Biochemist: The target is the bifunctional 2-keto-4-hydroxyglutarate aldolase/2-keto-3-deoxy-6-phosphogluconate aldolase from Burkholderiales.

Target sequence: MKKIDTLHRLRTSRIVAVIRESNPDAAHRTALACIDGGIDCLEIAMTTPCGLDVVESLALLGGGLTIGAGTVLDAPTARSAIQMGASFVASPVVNADVVRMCSRYGVVSMPGTFTPTEVVTALEAGADIVRIFPAASLGPQHLAHLISAFPQAVFMPGGGAGLATLRDWLVPGVIAVAVGADLTTHMGDDYGAVTTRARQLMAAAKETTGRVYLLDNRNRNPGSARSAVSCQP

Starting nanobody, numbered sequentially: QVQLVESGGGLVQPGGSLRLSCAASGSINSNTLFGWYRQAPGEQRESVASMFTASFKRYADSVKGRFTISRDNAKNTVALQMNSLKPEDTAVYYCHAKRRRSGEILEYWGQGTQVTVSS

Computed backbone of the complex, before any changes:
Amino acid sequence: MKKIDTLHRLRTSRIVAVIRESNPDAAHRTALACIDGGIDCLEIAMTTPCGLDVVESLALLGGGLTIGAGTVLDAPTARSAIQMGASFVASPVVNADVVRMCSRYGVVSMPGTFTPTEVVTALEAGADIVRIFPAASLGPQHLAHLISAFPQAVFMPGGGAGLATLRDWLVPGVIAVAVGADLTTHMGDDYGAVTTRARQLMAAAKETTGRVYLLDNRNRNPGSARSAVSCQP
Amino acid sequence: QVQLVESGGGLVQPGGSLRLSCAASGSINSNTLFGWYRQAPGEQRESVASMFTASFKRYADSVKGRFTISRDNAKNTVALQMNSLKPEDTAVYYCHAKRRRSGEILEYWGQGTQVTVSS
Repeated sequence: MKKIDTLHRLRTSRIVAVIRESNPDAAHRTALACIDGGIDCLEIAMTTPCGLDVVESLALLGGGLTIGAGTVLDAPTARSAIQMGASFVASPVVNADVVRMCSRYGVVSMPGTFTPTEVVTALEAGADIVRIFPAASLGPQHLAHLISAFPQAVFMPGGGAGLATLRDWLVPGVIAVAVGADLTTHMGDDYGAVTTRARQLMAAAKETTGRVYLLDNRNRNPGSARSAVSCQP
Repeated sequence: QVQLVESGGGLVQPGGSLRLSCAASGSINSNTLFGWYRQAPGEQRESVASMFTASFKRYADSVKGRFTISRDNAKNTVALQMNSLKPEDTAVYYCHAKRRRSGEILEYWGQGTQVTVSS
């Protein structure tokens, strides 16, 4: 799958399910429950035992799924995830060797950042998406400032984001939101509840995207196209 | 390198049951996705069920609750238990295997076995 196709799928979905489990069987069941709820972009955290096998099995399903590896801390792990069929690689940190490995194989990179200096570091490394992690500790206002300062960047907040706060995160400049604990935190092994929450997240993402378009239209002249101002030197 | 041979098809009355079996020649590993597909005359081949492990099984909506996929790695077999069969289940059923090797996706298909659900 080409990098441009992965970016398109992420933007269309708006939700990335982060799967972090204590064993591969739980990771499989949680992932399939998310898929049954309509989530088609999934990130397997490498803290999950046998997480690379989970990436491989989910990537083999095909059918429009976008599967990635998360919590990737070094280039050898990134290469292994790519070989297993990961279409994206996410990290809680900016590691330039991970980003370069992704670029070499045409895979979307998502290094994690918290400060403006780290955002610049990610951009200079060639990051495709700038993750904000942990997003809940930063808050949506801080993200708004980063978007204003770095209009060239494509952001994805993660860490503490969920259904109740989704509207605050899905703003212009954000391609998608990574949701972990809010999606998979449940009583016991109730995978039906995971599926229900996944449906709620997808519905809320669709509603929020429509609201942003309505507000954007009110702030622009109706019917105006994007104007290109040409400044010849 | 992997050959798949289906068995267990036949003619059955509506409401009846059949068990399809797929024998694989060659090495099967835990990283192989097994599936059953079906194709009725004049229709597209469609996925019926697939699995890696007991915790990783998927079914088409039309067969959920009626069909069960299973595998026996010691015998290199994959099975499809089909209960509460309907005339709409009439098709040629194909065993399918899919795995990744050295970055490449390899797919294998069986020859097919006919299932006919009719009075």

Structural biologist: Every structure and every effect on binding here is computed, and none is measured.

Biochemist: What happens with F52S, S55K and F56W, all in the binder's CDR2?

Structural biologist: The variant ranks far worse than the start. Binder Phe52 lay against target Ser57 and Leu60, and Ser55 hydrogen-bonded to target Asp25; neither replacement keeps a steady contact. Trp56 bonds to Asp25 but gives up target Ser57, Leu58 and Leu61, which Phe56 touched. Binder Arg58 also leaves target Leu32 and Leu61. Lost hydrophobic packing is a likely cost.

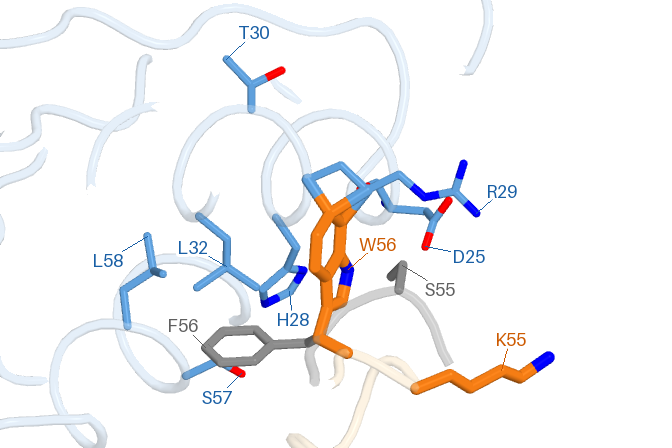
F56W and S55K near target Asp25, His28, Arg29 and Leu32, with old side chains gray, new ones orange and target residues blue. Each close-up shows one of several predicted models, with close polar atoms joined by dashes; the text goes by what most predictions agree on, which may be fewer bonds.

Biochemist: And T53N alone, in the same loop?

Structural biologist: Predicted affinity increases, making this the best design so far. Binder Thr53 only grazed target Asp25 and His28, and Asn53 grazes just His28, so the contacts don't explain the gain.

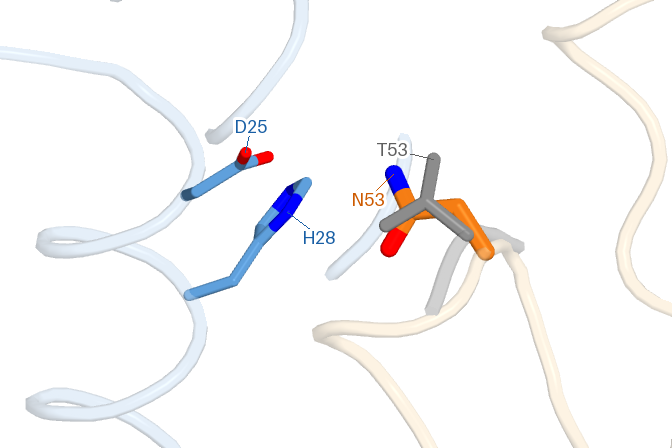
T53N beside target Asp25 and His28.

Biochemist: What does S55A do on top of that?

Structural biologist: The ranking is essentially unchanged, so Ser55 stays. Alanine loses the hydroxyl's hydrogen bonds to target Asp25 and His28 but still rests against Asp25 and Arg29. Binder Asn31 also slips off target Glu56. Those hydrogen bonds seem to add little, perhaps because water can replace them.

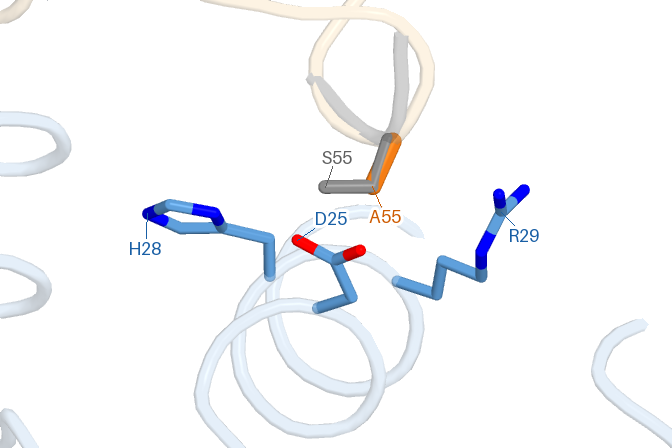
S55A with target Asp25, His28 and Arg29.

Biochemist: How about N31R in CDR1 with I105V in CDR3?

Structural biologist: The pair is predicted to stabilize the complex, and both carry forward. Binder Asn31 simply touched target Glu56, whereas the long, positive Arg31 forms salt bridges with Asp53 and Glu56. Binder Val105 meets target Leu60, where Ile105 had no steady contact in the preceding design. Either swap could be responsible.

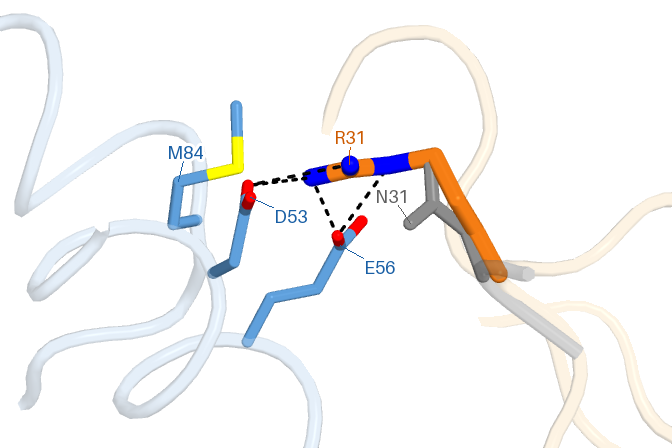
N31R with target Asp53, Glu56 and Met84.

Biochemist: Next, R31W with F56L?

Structural biologist: This ranks worse than the best design so far. Binder Trp31 leans on target Asp53 but cannot form salt bridges, and binder Arg58 loses one with target Asp36. Leu56 keeps all of phenylalanine's target partners: His28, Leu32, Ser57, Leu58 and Leu61. That suggests the lost charge pairing matters more than the lost ring.

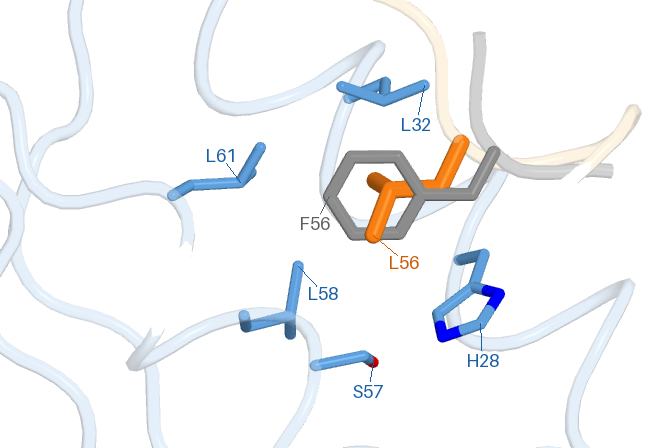
F56L among target His28, Leu32, Ser57, Leu58 and Leu61.

Biochemist: What about S50E and F56P in CDR2?

Structural biologist: Predicted affinity decreases sharply. Binder residue 50 only skims target Leu61 either way. Pro56 touches target His28 and Arg29 but abandons the leucines, and neighbouring Ser55 trades its hydrogen bond to target Asp25 for one to Ser57. Proline is short and restricts the backbone, so it may both vacate the hydrophobic patch and reshape the loop.

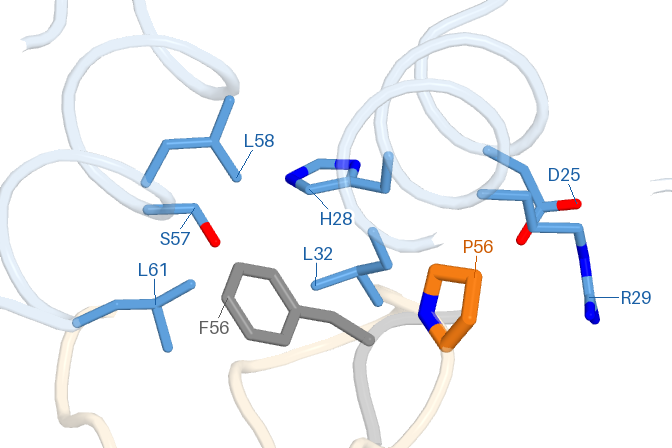
F56P with target Asp25, His28, Arg29, Leu32, Ser57, Leu58 and Leu61.

Biochemist: And F52Y and N53Y in CDR2, plus K98W in CDR3?

Structural biologist: That ranks far worse, and the nanobody has no reliable placement, so the new contacts are unknown. Previously, binder Phe52 touched target Ser57, Asn53 brushed His28, and Lys98 lay along Leu60 and hydrogen-bonded to its backbone. The larger side chains may crowd the interface, but none can be singled out.

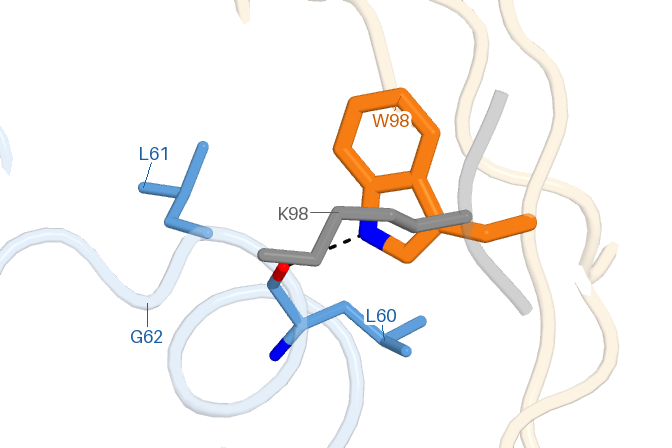
K98W near target Leu60, Leu61 and Gly62.

Biochemist: How does L33D in CDR1 fare with F56M?

Structural biologist: The variant is predicted to destabilize the complex greatly, again with no trustworthy binding geometry. Binder Leu33 covered target Leu60 and Leu61, next to the patch under Phe56. Burying a charged aspartate against leucines is usually costly, which makes it the likelier problem, though methionine isn't tried alone.

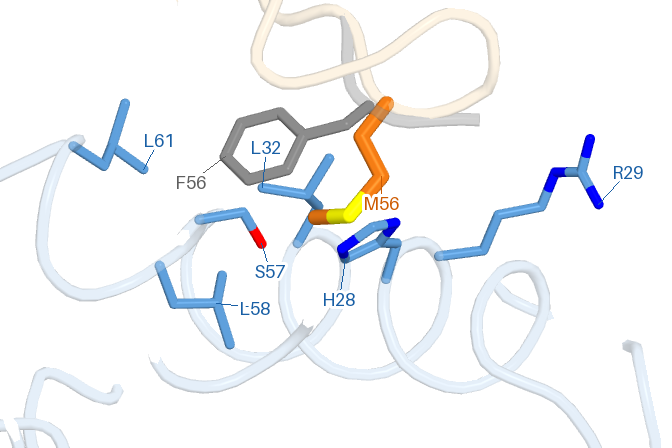
F56M, laid onto the earlier design's pose, with target His28, Arg29, Leu32, Ser57, Leu58 and Leu61.

Biochemist: What comes of N53D with F56I?

Structural biologist: It ranks worse. Binder Asp53 brings a negative charge close to target Asp25, where asparagine was neutral. Ile56 keeps most of phenylalanine's partners but misses target Leu58. The salt bridges from binder Arg31 to target Asp53 and from binder Arg58 to target Asp36 also go, although Arg31 now bonds to that Asp53's backbone. Repulsion and looser packing could both contribute.

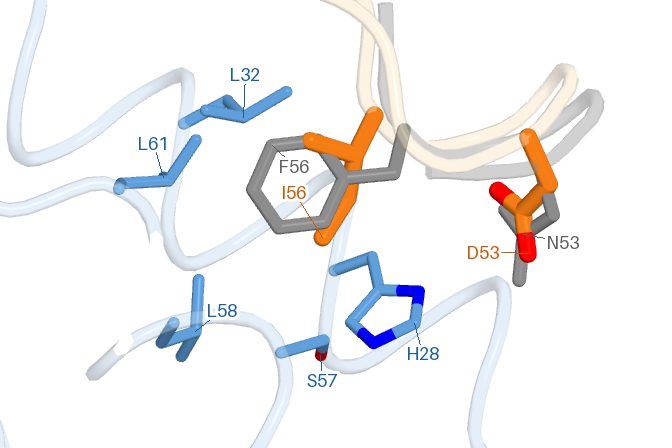
F56I and N53D, with target His28, Leu32, Ser57, Leu58 and Leu61.

Biochemist: And F56T with V105Y?

Structural biologist: There is a large decrease in predicted affinity. Binder Thr56 hydrogen-bonds to target His28 and still touches Leu61, but loses Leu32, Ser57 and Leu58. Binder Arg58 lets go of Leu32, Asp36 and Leu61, while Tyr105 meets target Leu60 as valine did. New polar links, including binder Lys64 to target Asp36, apparently cannot make up for the uncovered leucines.

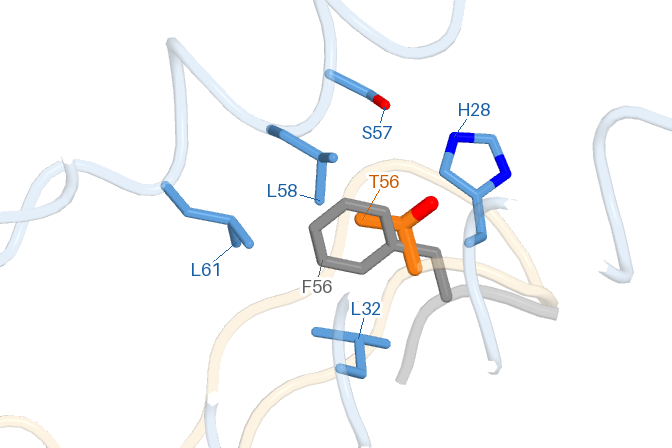
F56T facing target His28, Leu32, Ser57, Leu58 and Leu61.

Biochemist: What about a swap in each CDR: R31K, S55G and K98Y?

Structural biologist: The combination ranks far worse, and the prediction settles on no dependable pose. The replaced binder residues all made polar links to the target: Arg31 to Asp53 and Glu56, Ser55 to Asp25 and His28, and Lys98 to the Leu60 backbone. Lysine preserves the charge at 31, but this variant can't show whether that is enough.

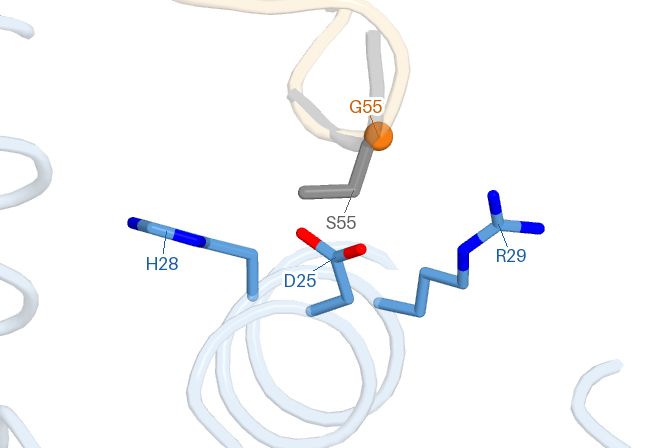
S55G near target Asp25, His28 and Arg29.

Biochemist: And S55G paired with S50G?

Structural biologist: These are predicted to destabilize the complex. Binder Gly50 loses serine's faint contact with target Leu61. Gly55 only skims target Asp25 and His28, without hydrogen bonds or contact with Arg29. Since alanine was tolerated at 55, I suspect lost packing or a floppier CDR2 more than the missing hydroxyl there.

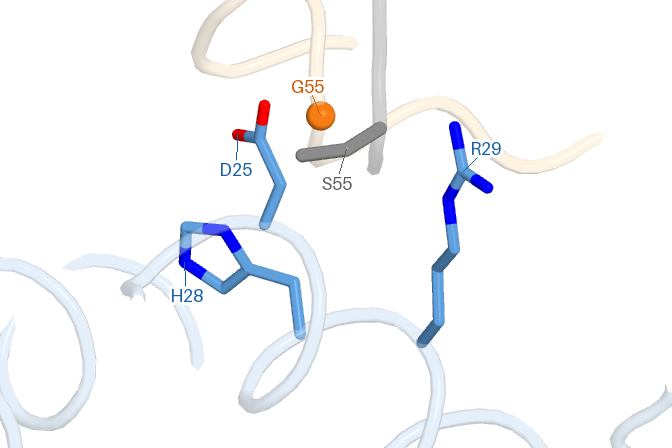
S55G beside target Asp25, His28 and Arg29.

Biochemist: How about F56L and K57I in CDR2, with S102R in CDR3?

Structural biologist: This ranks better and becomes the best design so far, with all three swaps kept. Binder Leu56 retains phenylalanine's partners, Ile57 grazes target Leu32 as lysine did, and Arg102 just reaches target Gln83, where serine had no steady contact. Binder Phe52 gains target Leu60 and Ser55 settles against His28, though Arg58 loses its salt bridge to Asp36. No single swap can take the credit, but leucine appears to suit position 56, so its earlier setback probably came from R31W.

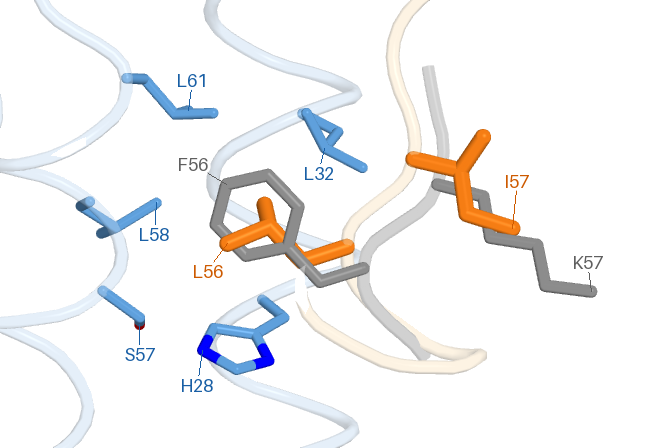
F56L and K57I, with target His28, Leu32, Ser57, Leu58 and Leu61.

Biochemist: From there, what do N53D, S55N and K98Q do?

Structural biologist: Predicted affinity decreases. Binder Asp53 again sits near the like-charged target Asp25. Asn55 hydrogen-bonds to target Asp25 and Arg29 but loses His28, and Gln98 touches target Leu60 without lysine's backbone hydrogen bond. Binder Phe52 and Arg58 also lose target Leu60 and Leu32, respectively. Both variants with binder Asp53 suffer, which fits repulsion without proving it.

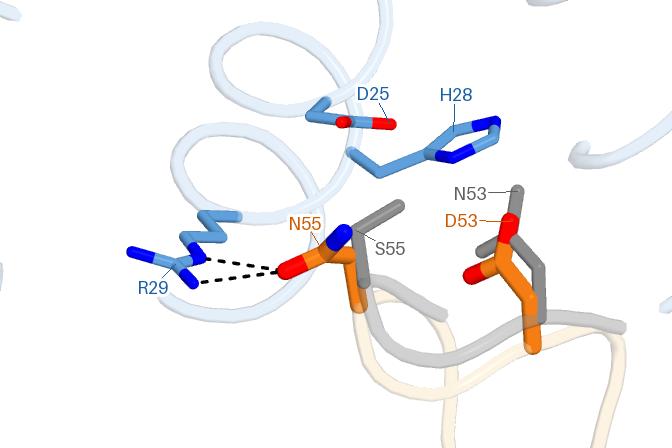
S55N and N53D near target Asp25, His28 and Arg29.

Biochemist: And R31N with L56V?

Structural biologist: The pair ranks far worse. Binder Asn31 merely brushes target Glu56 and Leu60, giving up arginine's salt bridge to Glu56. Val56 keeps target His28 and Leu61 but loses Leu32, Ser57 and Leu58, probably because it is too short. Binder Ser55 also loses its hydrogen bond to His28 and its contact with Arg29.

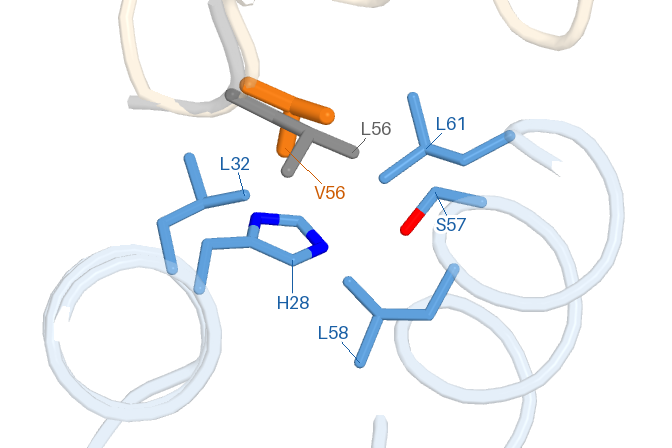
L56V among target His28, Leu32, Ser57, Leu58 and Leu61.

Biochemist: What does K98Y do by itself?

Structural biologist: It is predicted to destabilize the complex strongly. Binder Lys98 laid its flexible chain along target Leu60 and donated a hydrogen bond to the backbone. Tyr98 loses the bond and hardly meets Leu60, suggesting a rigid ring cannot follow the same path. This swap may also account for much of the loss alongside R31K and S55G.

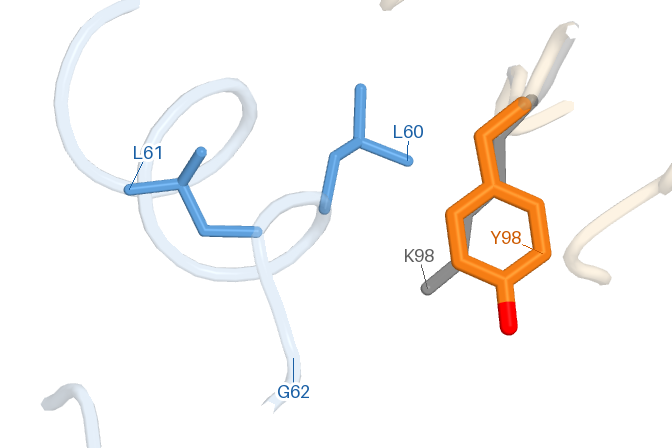
K98Y near target Leu60, Leu61 and Gly62.

Biochemist: Which design is best overall?

Structural biologist: The one carrying N31R, T53N, F56L, K57I, S102R and I105V. It ranks far better than the start, and its interface is predicted with confidence.

Final sequence: QVQLVESGGGLVQPGGSLRLSCAASGSINSRTLFGWYRQAPGEQRESVASMFNASLIRYADSVKGRFTISRDNAKNTVALQMNSLKPEDTAVYYCHAKRRRRGEVLEYWGQGTQVTVSS

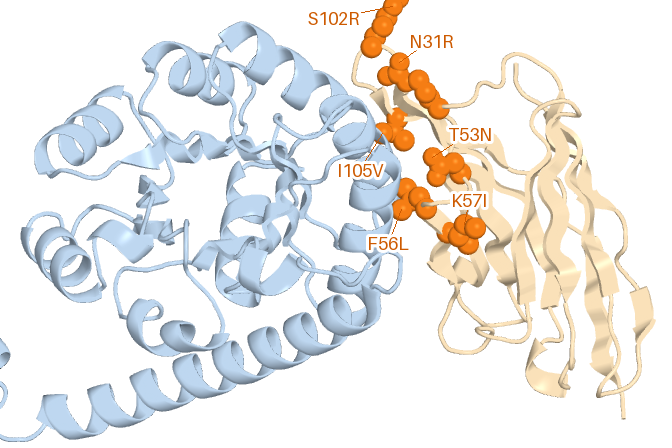
The whole final complex, with the target pale blue, the binder pale orange and side chains that differ from the start as orange spheres.

Biochemist: So what does this target want from a binder?

Structural biologist: The predictions favor hydrophobic cover for its helical patch of Leu32, Leu58, Leu60 and Leu61. Binder position 56 is central, and leucine or phenylalanine there spans target His28, Leu32, Ser57, Leu58 and Leu61. Binder Leu33, Phe52 and Arg58 complete the cover.

Around that patch, they favor arginine at binder 31 facing target Glu56, lysine at 98 bonding to the Leu60 backbone, and serine or alanine at 55 against Asp25 and Arg29. Neutral asparagine suits binder 53, and binder Arg100 holds the backbone of target Met84, though it is never varied.

The clearest thing to avoid is tyrosine at binder 98. Less certainly, since these swaps came with others, the predictions disfavor short, polar, beta-branched or very bulky residues at 56, an acid at 33 or 53, glycines in CDR2, and losing the positive charge at 31.